Scientist: The target is a 4Fe-4S ferredoxin-type domain-containing protein from Bacillota: MSHVICDKERCTGCLACVVACLEEHHEVLGDAPLSPRIHEKRTSPRTGMVCYTTRSCLHCADAPCLSACPAGALVRDELGFVLPVRENCVGCRRCAQACPHGVPRFDGEGKLVKCDGCADRVARGLEPACVRVCAAGALRLSD

The starting design is a 63-residue minibinder: SILRRHKRYIKRGLKLIAKAKILTPEQIEEIKREIDNAKTIEEIIKVADNNKEYFYKLDKFLQ

Co-folded model of the target and the binder:
Amino acid sequence: MSHVICDKERCTGCLACVVACLEEHHEVLGDAPLSPRIHEKRTSPRTGMVCYTTRSCLHCADAPCLSACPAGALVRDELGFVLPVRENCVGCRRCAQACPHGVPRFDGEGKLVKCDGCADRVARGLEPACVRVCAAGALRLSD
Amino acid sequence: SILRRHKRYIKRGLKLIAKAKILTPEQIEEIKREIDNAKTIEEIIKVADNNKEYFYKLDKFLQ
């Protein structure tokens, strides 16, 4: 299934993709500061090297989060992306419990915040907002 | 250009921090000047390294 991959060797930790994702979904998420794109800083215990990466939903074919949601707050679209439906979210957090990747997060209103693959952009033949903004070339949409 | 777009989104992140009053206007303006003056990706990395406290606060705010 298509999802955005981050090449940690190219990533600079600048957070532009995290902000671009937040800005792209502003009309749904409002002014909440929680971006669907997750930033991580890792320090190797073996070498002491610091690596930056960002990640988002993998849009899994089996989609445990979709199966776990009791309220219809997650649906799969025609392109295979798993889409959040904010107005249906009741904040039960079952999707986060089901996800093996720690992707679903919840904002100050208790509502699910999750990457939707930039499905509207991809359907128009455009790159996801995070990929489009990454000057380091660290992000790509994968199969 | 890709560099100009990259800078634009970093500066939008600084506006979010300013709206939340996590950093002072003076701190935000200084980082903006450093970003505006950068001409390469390597220079942007140096801005982040020189301003780790501010970028750390941005990271925490966005998480």

What is the site like?

Colleague: Target helices present A16, V19, A20, E23 and V133, loops add T12, C14, L15, V28 and A135, and strands supply H39, K41 and Y52. All structures and effects here come from computation, not experiment.

Scientist: The start is our reference. Does the candidate with D49R and D59S, in helix 3, lose affinity?

Colleague: No, it gains predicted affinity and becomes the reference. The start has no reliable placement, but now binder S59 rests against target L15 and H39, hydrogen-bonding to the histidine, while binder R49 only grazes target T12. A small neutral side chain may suit that spot better than aspartate, though neither change is tested alone.

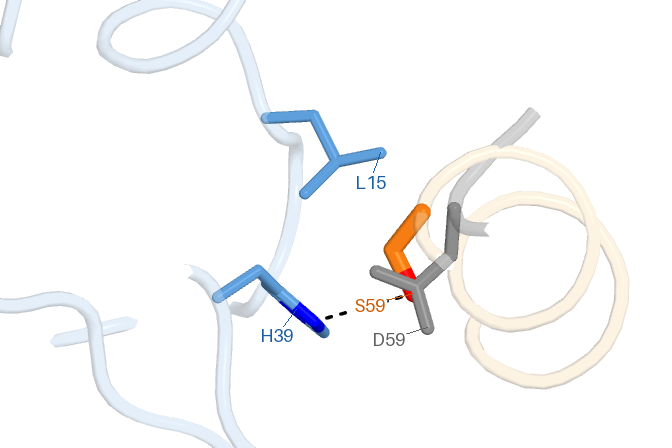
D59S is shown with the old side chain in gray, the new one in orange, and target L15 and H39 in blue. Throughout, dashed lines are the polar contacts of just the one model drawn; only those that persist from model to model count as bonds in the text.

Scientist: How do R5M and H6I, in helix 1, alter recognition of the target?

Colleague: Predicted recognition worsens. Binder R5 lies against target R132 and V133, hydrogen-bonding to the R132 backbone despite their like charges, and binder H6 touches target C14, A16 and A135. With both made nonpolar, the binder cannot be placed reliably, and either change could be responsible.

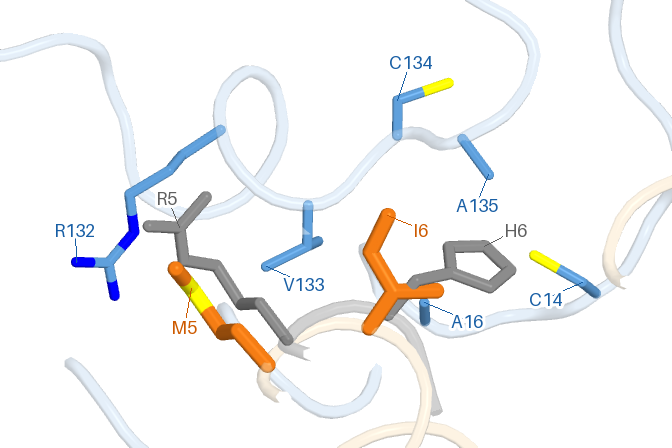
R5M and H6I are shown with target C14, A16, R132, V133 and A135.

Scientist: Does Q63S, at the binder's tail, weaken binding?

Colleague: Yes, it is predicted to. Binder Q63 contacts target I38 and hydrogen-bonds to target R105. Serine only brushes target L34 and R105, so it is probably too short to make that bond.

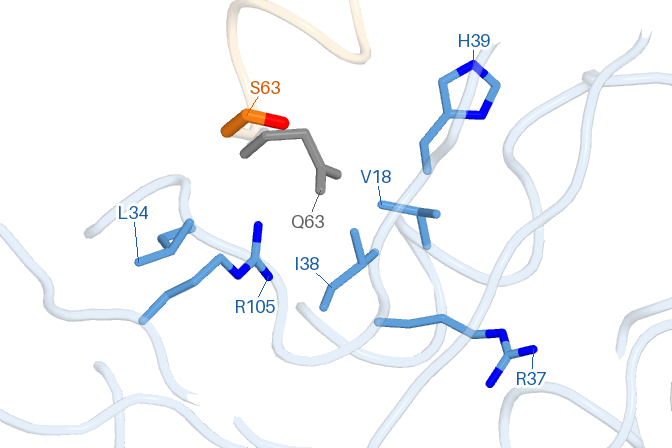
Q63S is shown with target L34, I38, H39 and R105.

Scientist: Tell me if I45D, in helix 3, compromises binding.

Colleague: Yes, modelled binding is compromised. Isoleucine meets target T12 and A136, whereas aspartate keeps only T12. A charged group is probably a poor substitute for hydrocarbon beside an alanine.

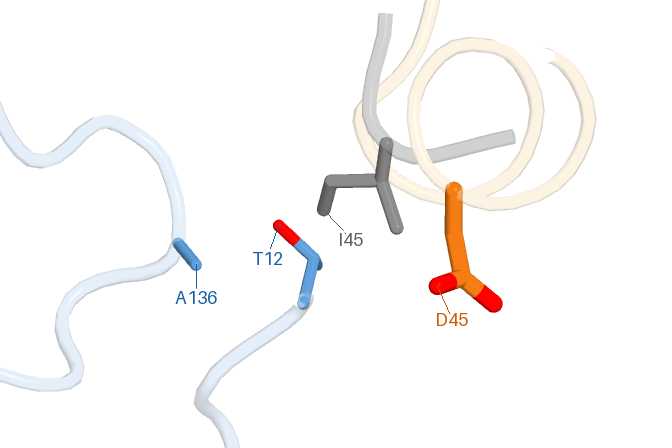
I45D is shown with target T12 and A136.

Scientist: Does the candidate with Y56I, also in helix 3, lose affinity?

Colleague: Yes, predicted affinity falls sharply. Binder Y56 lies against target K41 and Y52, and with isoleucine no dependable binding arrangement emerges. Its branching near the backbone may fit badly, but there are no new contacts to confirm that.

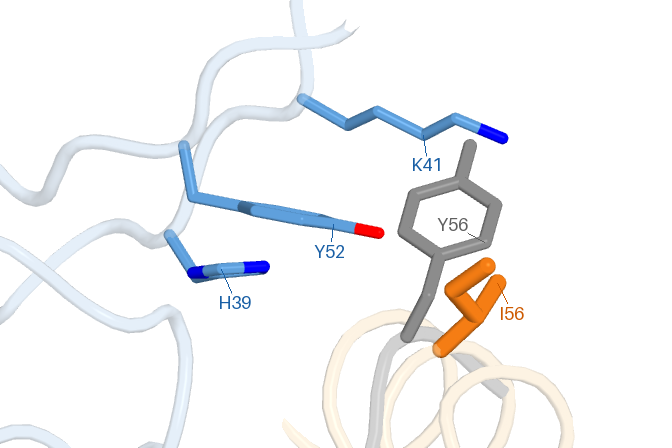
Y56I is shown with target H39, K41 and Y52.

Scientist: How does Y9W, in helix 1, alter recognition?

Colleague: Recognition is predicted to be far worse. Binder Y9 nestles among target A16, V19, A20, E23 and V133, while the tryptophan candidate has no convincing placement. The larger ring may not fit such close surroundings.

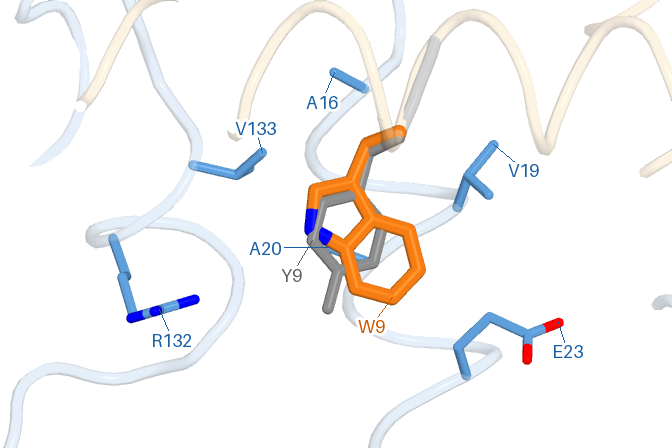
Y9W is shown with target A16, V19, A20, E23 and V133.

Scientist: Does R12L, further along helix 1, weaken binding?

Colleague: No, it greatly strengthens predicted binding, and this candidate becomes the reference. Arginine leans on target E23, whereas leucine meets target V19 and V28, nonpolar partners that probably suit it well. Elsewhere, binder Y9 gains a hydrogen bond to target E23, and binder I2 and L16 pick up target V133 and V28 respectively, suggesting that the whole helix sits better.

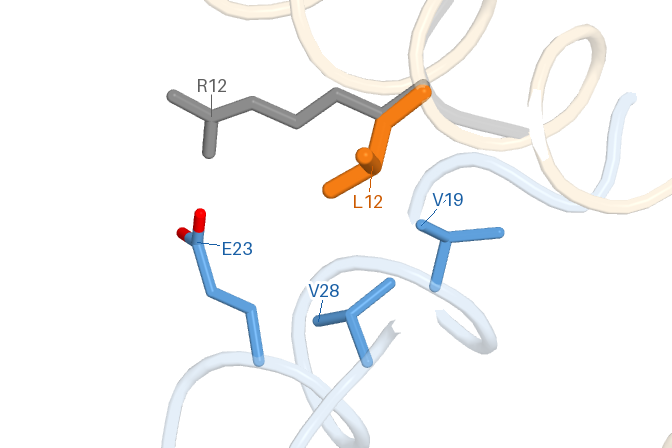
R12L is shown with target V19, E23 and V28.

Scientist: Tell me if H6Q, in helix 1, compromises binding.

Colleague: Yes, binding is expected to suffer. In this reference, binder H6 touches target A135 and hydrogen-bonds to the backbone of target V133 and A135. Glutamine touches target C14 and A135 but makes neither bond, and binder I2 and I45 lose target V133 and A136 respectively. The rigid ring may position its polar atoms better.

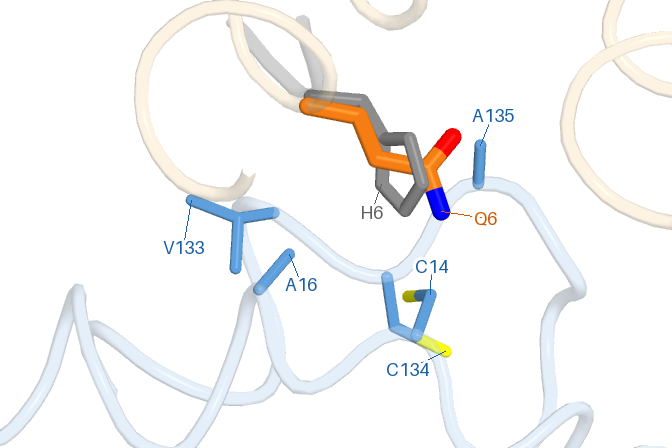
H6Q is shown with target C14, V133 and A135.

Scientist: Does Y9W lose affinity now that the binder carries L12?

Colleague: Yes, the predicted loss is again large. Tryptophan touches the same target residues as tyrosine but lacks the hydrogen bond to target E23. Binder H6 also loses its bond to target A135, and binder I2 and I10 leave target V133 and A16 respectively, so the extra bulk may unsettle helix 1.

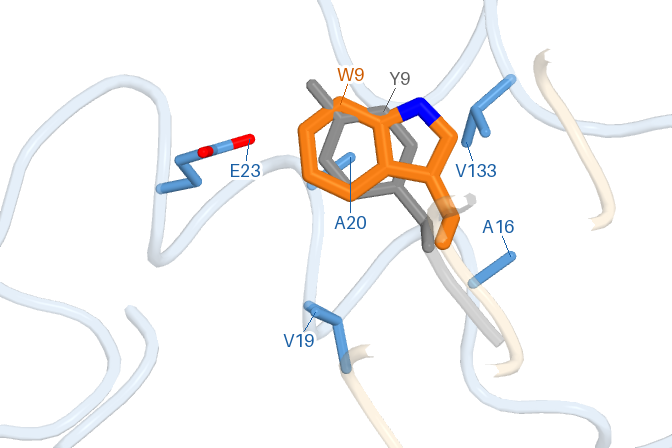
Y9W is shown among target A16, V19, A20, E23 and V133.

Scientist: How do I2W and I10L, both in helix 1, alter recognition?

Colleague: Modelled recognition worsens. Binder I2 covers target V133 and A135, but tryptophan finds no lasting contact. Binder I10 touches target C14 and A16, and leucine keeps only C14. The bond from binder H6 to target A135 also goes. The effects of the two changes cannot be separated.

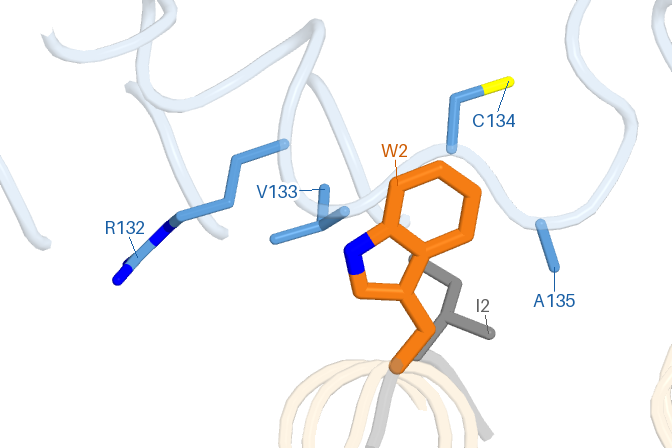
I2W is shown with target R132, V133, C134 and A135.

Scientist: Does G13P, within helix 1, weaken binding?

Colleague: Yes, in the prediction it does. Glycine scarcely reaches target V19, while proline contacts target L15, A16 and V19. The binder shifts and gains contacts elsewhere, but its I2 leaves target V133 and A135, and its R5 loses the bond to target R132. Proline may distort the helix at a cost the new contacts cannot repay.

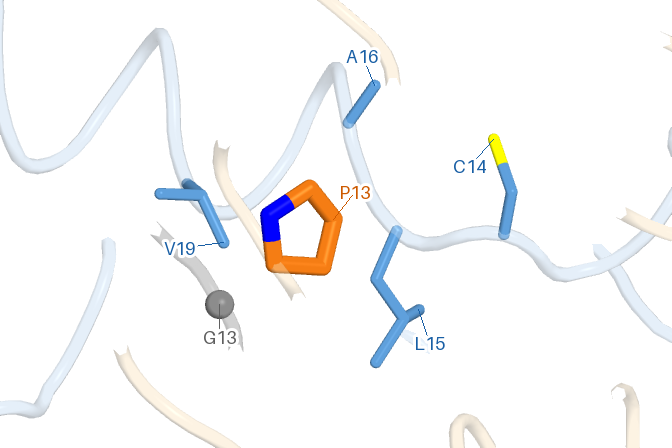
G13P is shown with target C14, L15, A16 and V19.

Scientist: Tell me if Y9L compromises binding.

Colleague: Yes, computed binding is weaker. Leucine retains target A20 and V133 but gives up target A16, V19 and E23, including the hydrogen bond. Binder R5 and H6 also lose bonds to the target backbone. With both smaller and larger replacements faring worse, tyrosine's shape and hydroxyl seem well matched to this spot.

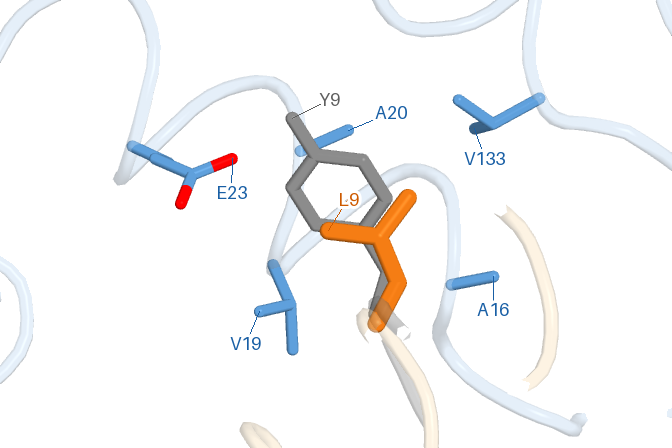
Y9L is shown with target A16, V19, A20, E23 and V133.

Scientist: Does the candidate with F55H, in helix 3, lose affinity?

Colleague: Yes, predicted affinity drops steeply. Phenylalanine sits against target C14. Histidine instead touches target L15 and Y52 and hydrogen-bonds to the backbone of target G13, while binder H6 and K19 lose their bonds to target A135 and G30 respectively. The new polar bond apparently cannot replace the nonpolar ring's fit.

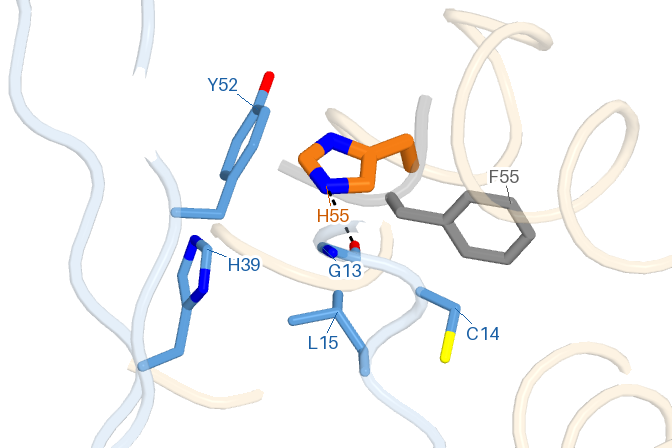
F55H is shown with target G13, C14, L15 and Y52.

Scientist: How does K52A, in helix 3, alter recognition?

Colleague: Predicted recognition improves, making this the reference. Both lysine and alanine contact target Y52. Binder R49 now settles against target T12, while binder A48 loses target C14. Alanine favors helices and may keep the contact without confining a long, charged side chain, though the contacts alone do not explain the gain.

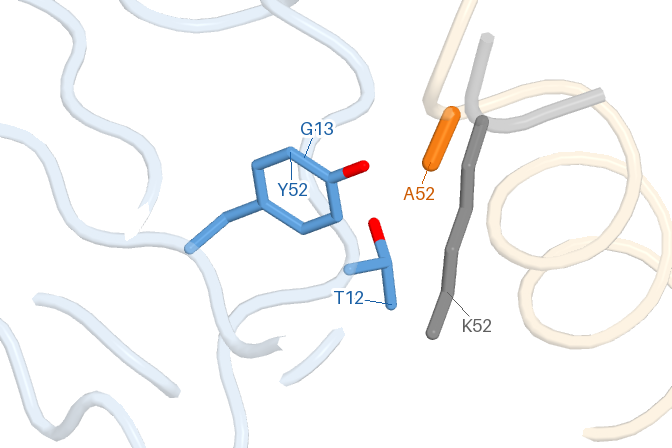
K52A is shown with target T12, G13 and Y52.

Scientist: Does Y56D weaken binding?

Colleague: No, predicted binding looks about the same, so the reference keeps tyrosine. Aspartate gives up target Y52, stays against target K41 and hydrogen-bonds to target H39. Binder L16 gains target V19, while binder S59 loses target L15. The ring therefore seems dispensable here. Aspartate may compensate through polar interactions that isoleucine cannot offer, although those two changes are made on different references.

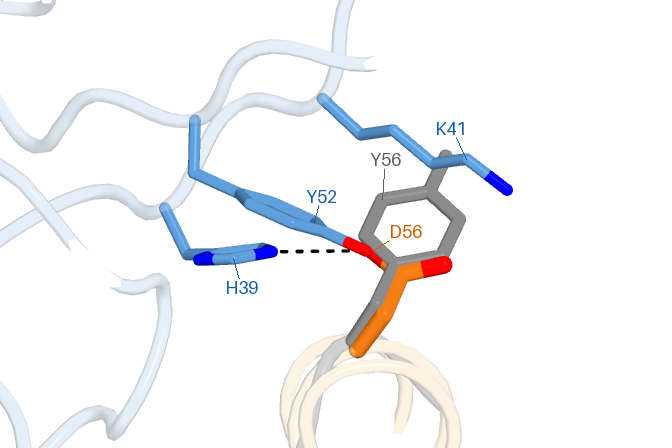
Y56D is shown with target H39, K41 and Y52.

Scientist: Tell me if F55W and L62W, both in helix 3, compromise binding.

Colleague: Yes, predicted binding is severely compromised. Binder W55 keeps phenylalanine's contacts with target C14 and L15 and adds a bond to the C14 backbone. Binder W62 keeps target L22 and P33 and adds V18, but loses leucine's backbone-to-backbone hydrogen bond with target S35. Binder K19 and Q63 also lose bonds to target G30 and H39 respectively. Crowding is plausible, but neither tryptophan can be singled out.

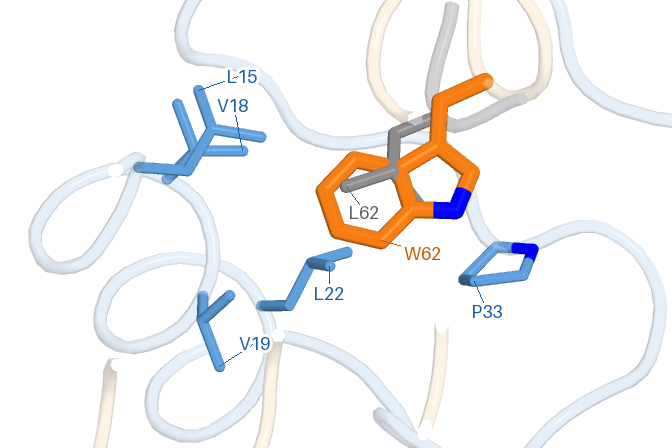
L62W is shown with target V18, L22 and P33.

Scientist: Which candidate ranks best overall?

Colleague: The one carrying R12L, D49R, K52A and D59S: SILRRHKRYIKLGLKLIAKAKILTPEQIEEIKREIDNAKTIEEIIKVARNNAEYFYKLSKFLQ

Its interface is modelled with confidence, and it is predicted to bind far better than the start.

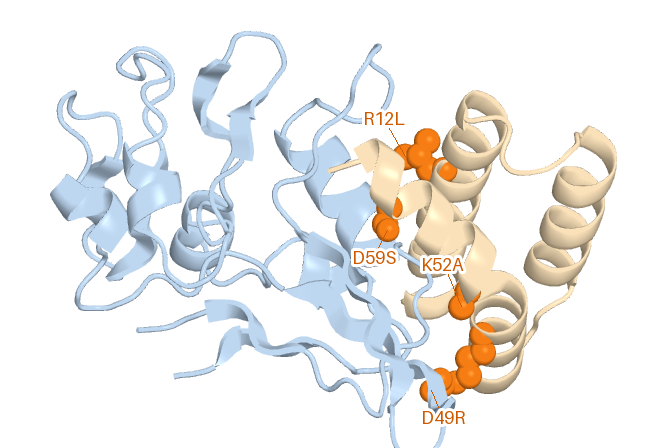
The whole complex is shown with the target in pale blue, the binder in pale orange, and side chains that differ from the start as orange spheres.

Scientist: So what does this target want from a binder?

Colleague: On binder helix 1, the predictions favor tyrosine at 9 to bond with target E23, leucine at 12 against target V19 and V28, and histidine at 6 to bond with the target backbone. Binder I2, R5 and I10 also look useful, on the evidence of paired changes only.

On binder helix 3, they favor nonpolar I45 and F55, with a small alanine at 52. Paired changes support S59 and L62, position 56 accepts tyrosine or aspartate, and the tail prefers the reach of Q63.

They argue against proline at binder position 13, aspartate at 45, histidine at 55, isoleucine at 56, and tryptophan at 9 or at 55 and 62 together. Above all, they favor snug nonpolar contacts that leave the surrounding hydrogen bonds intact.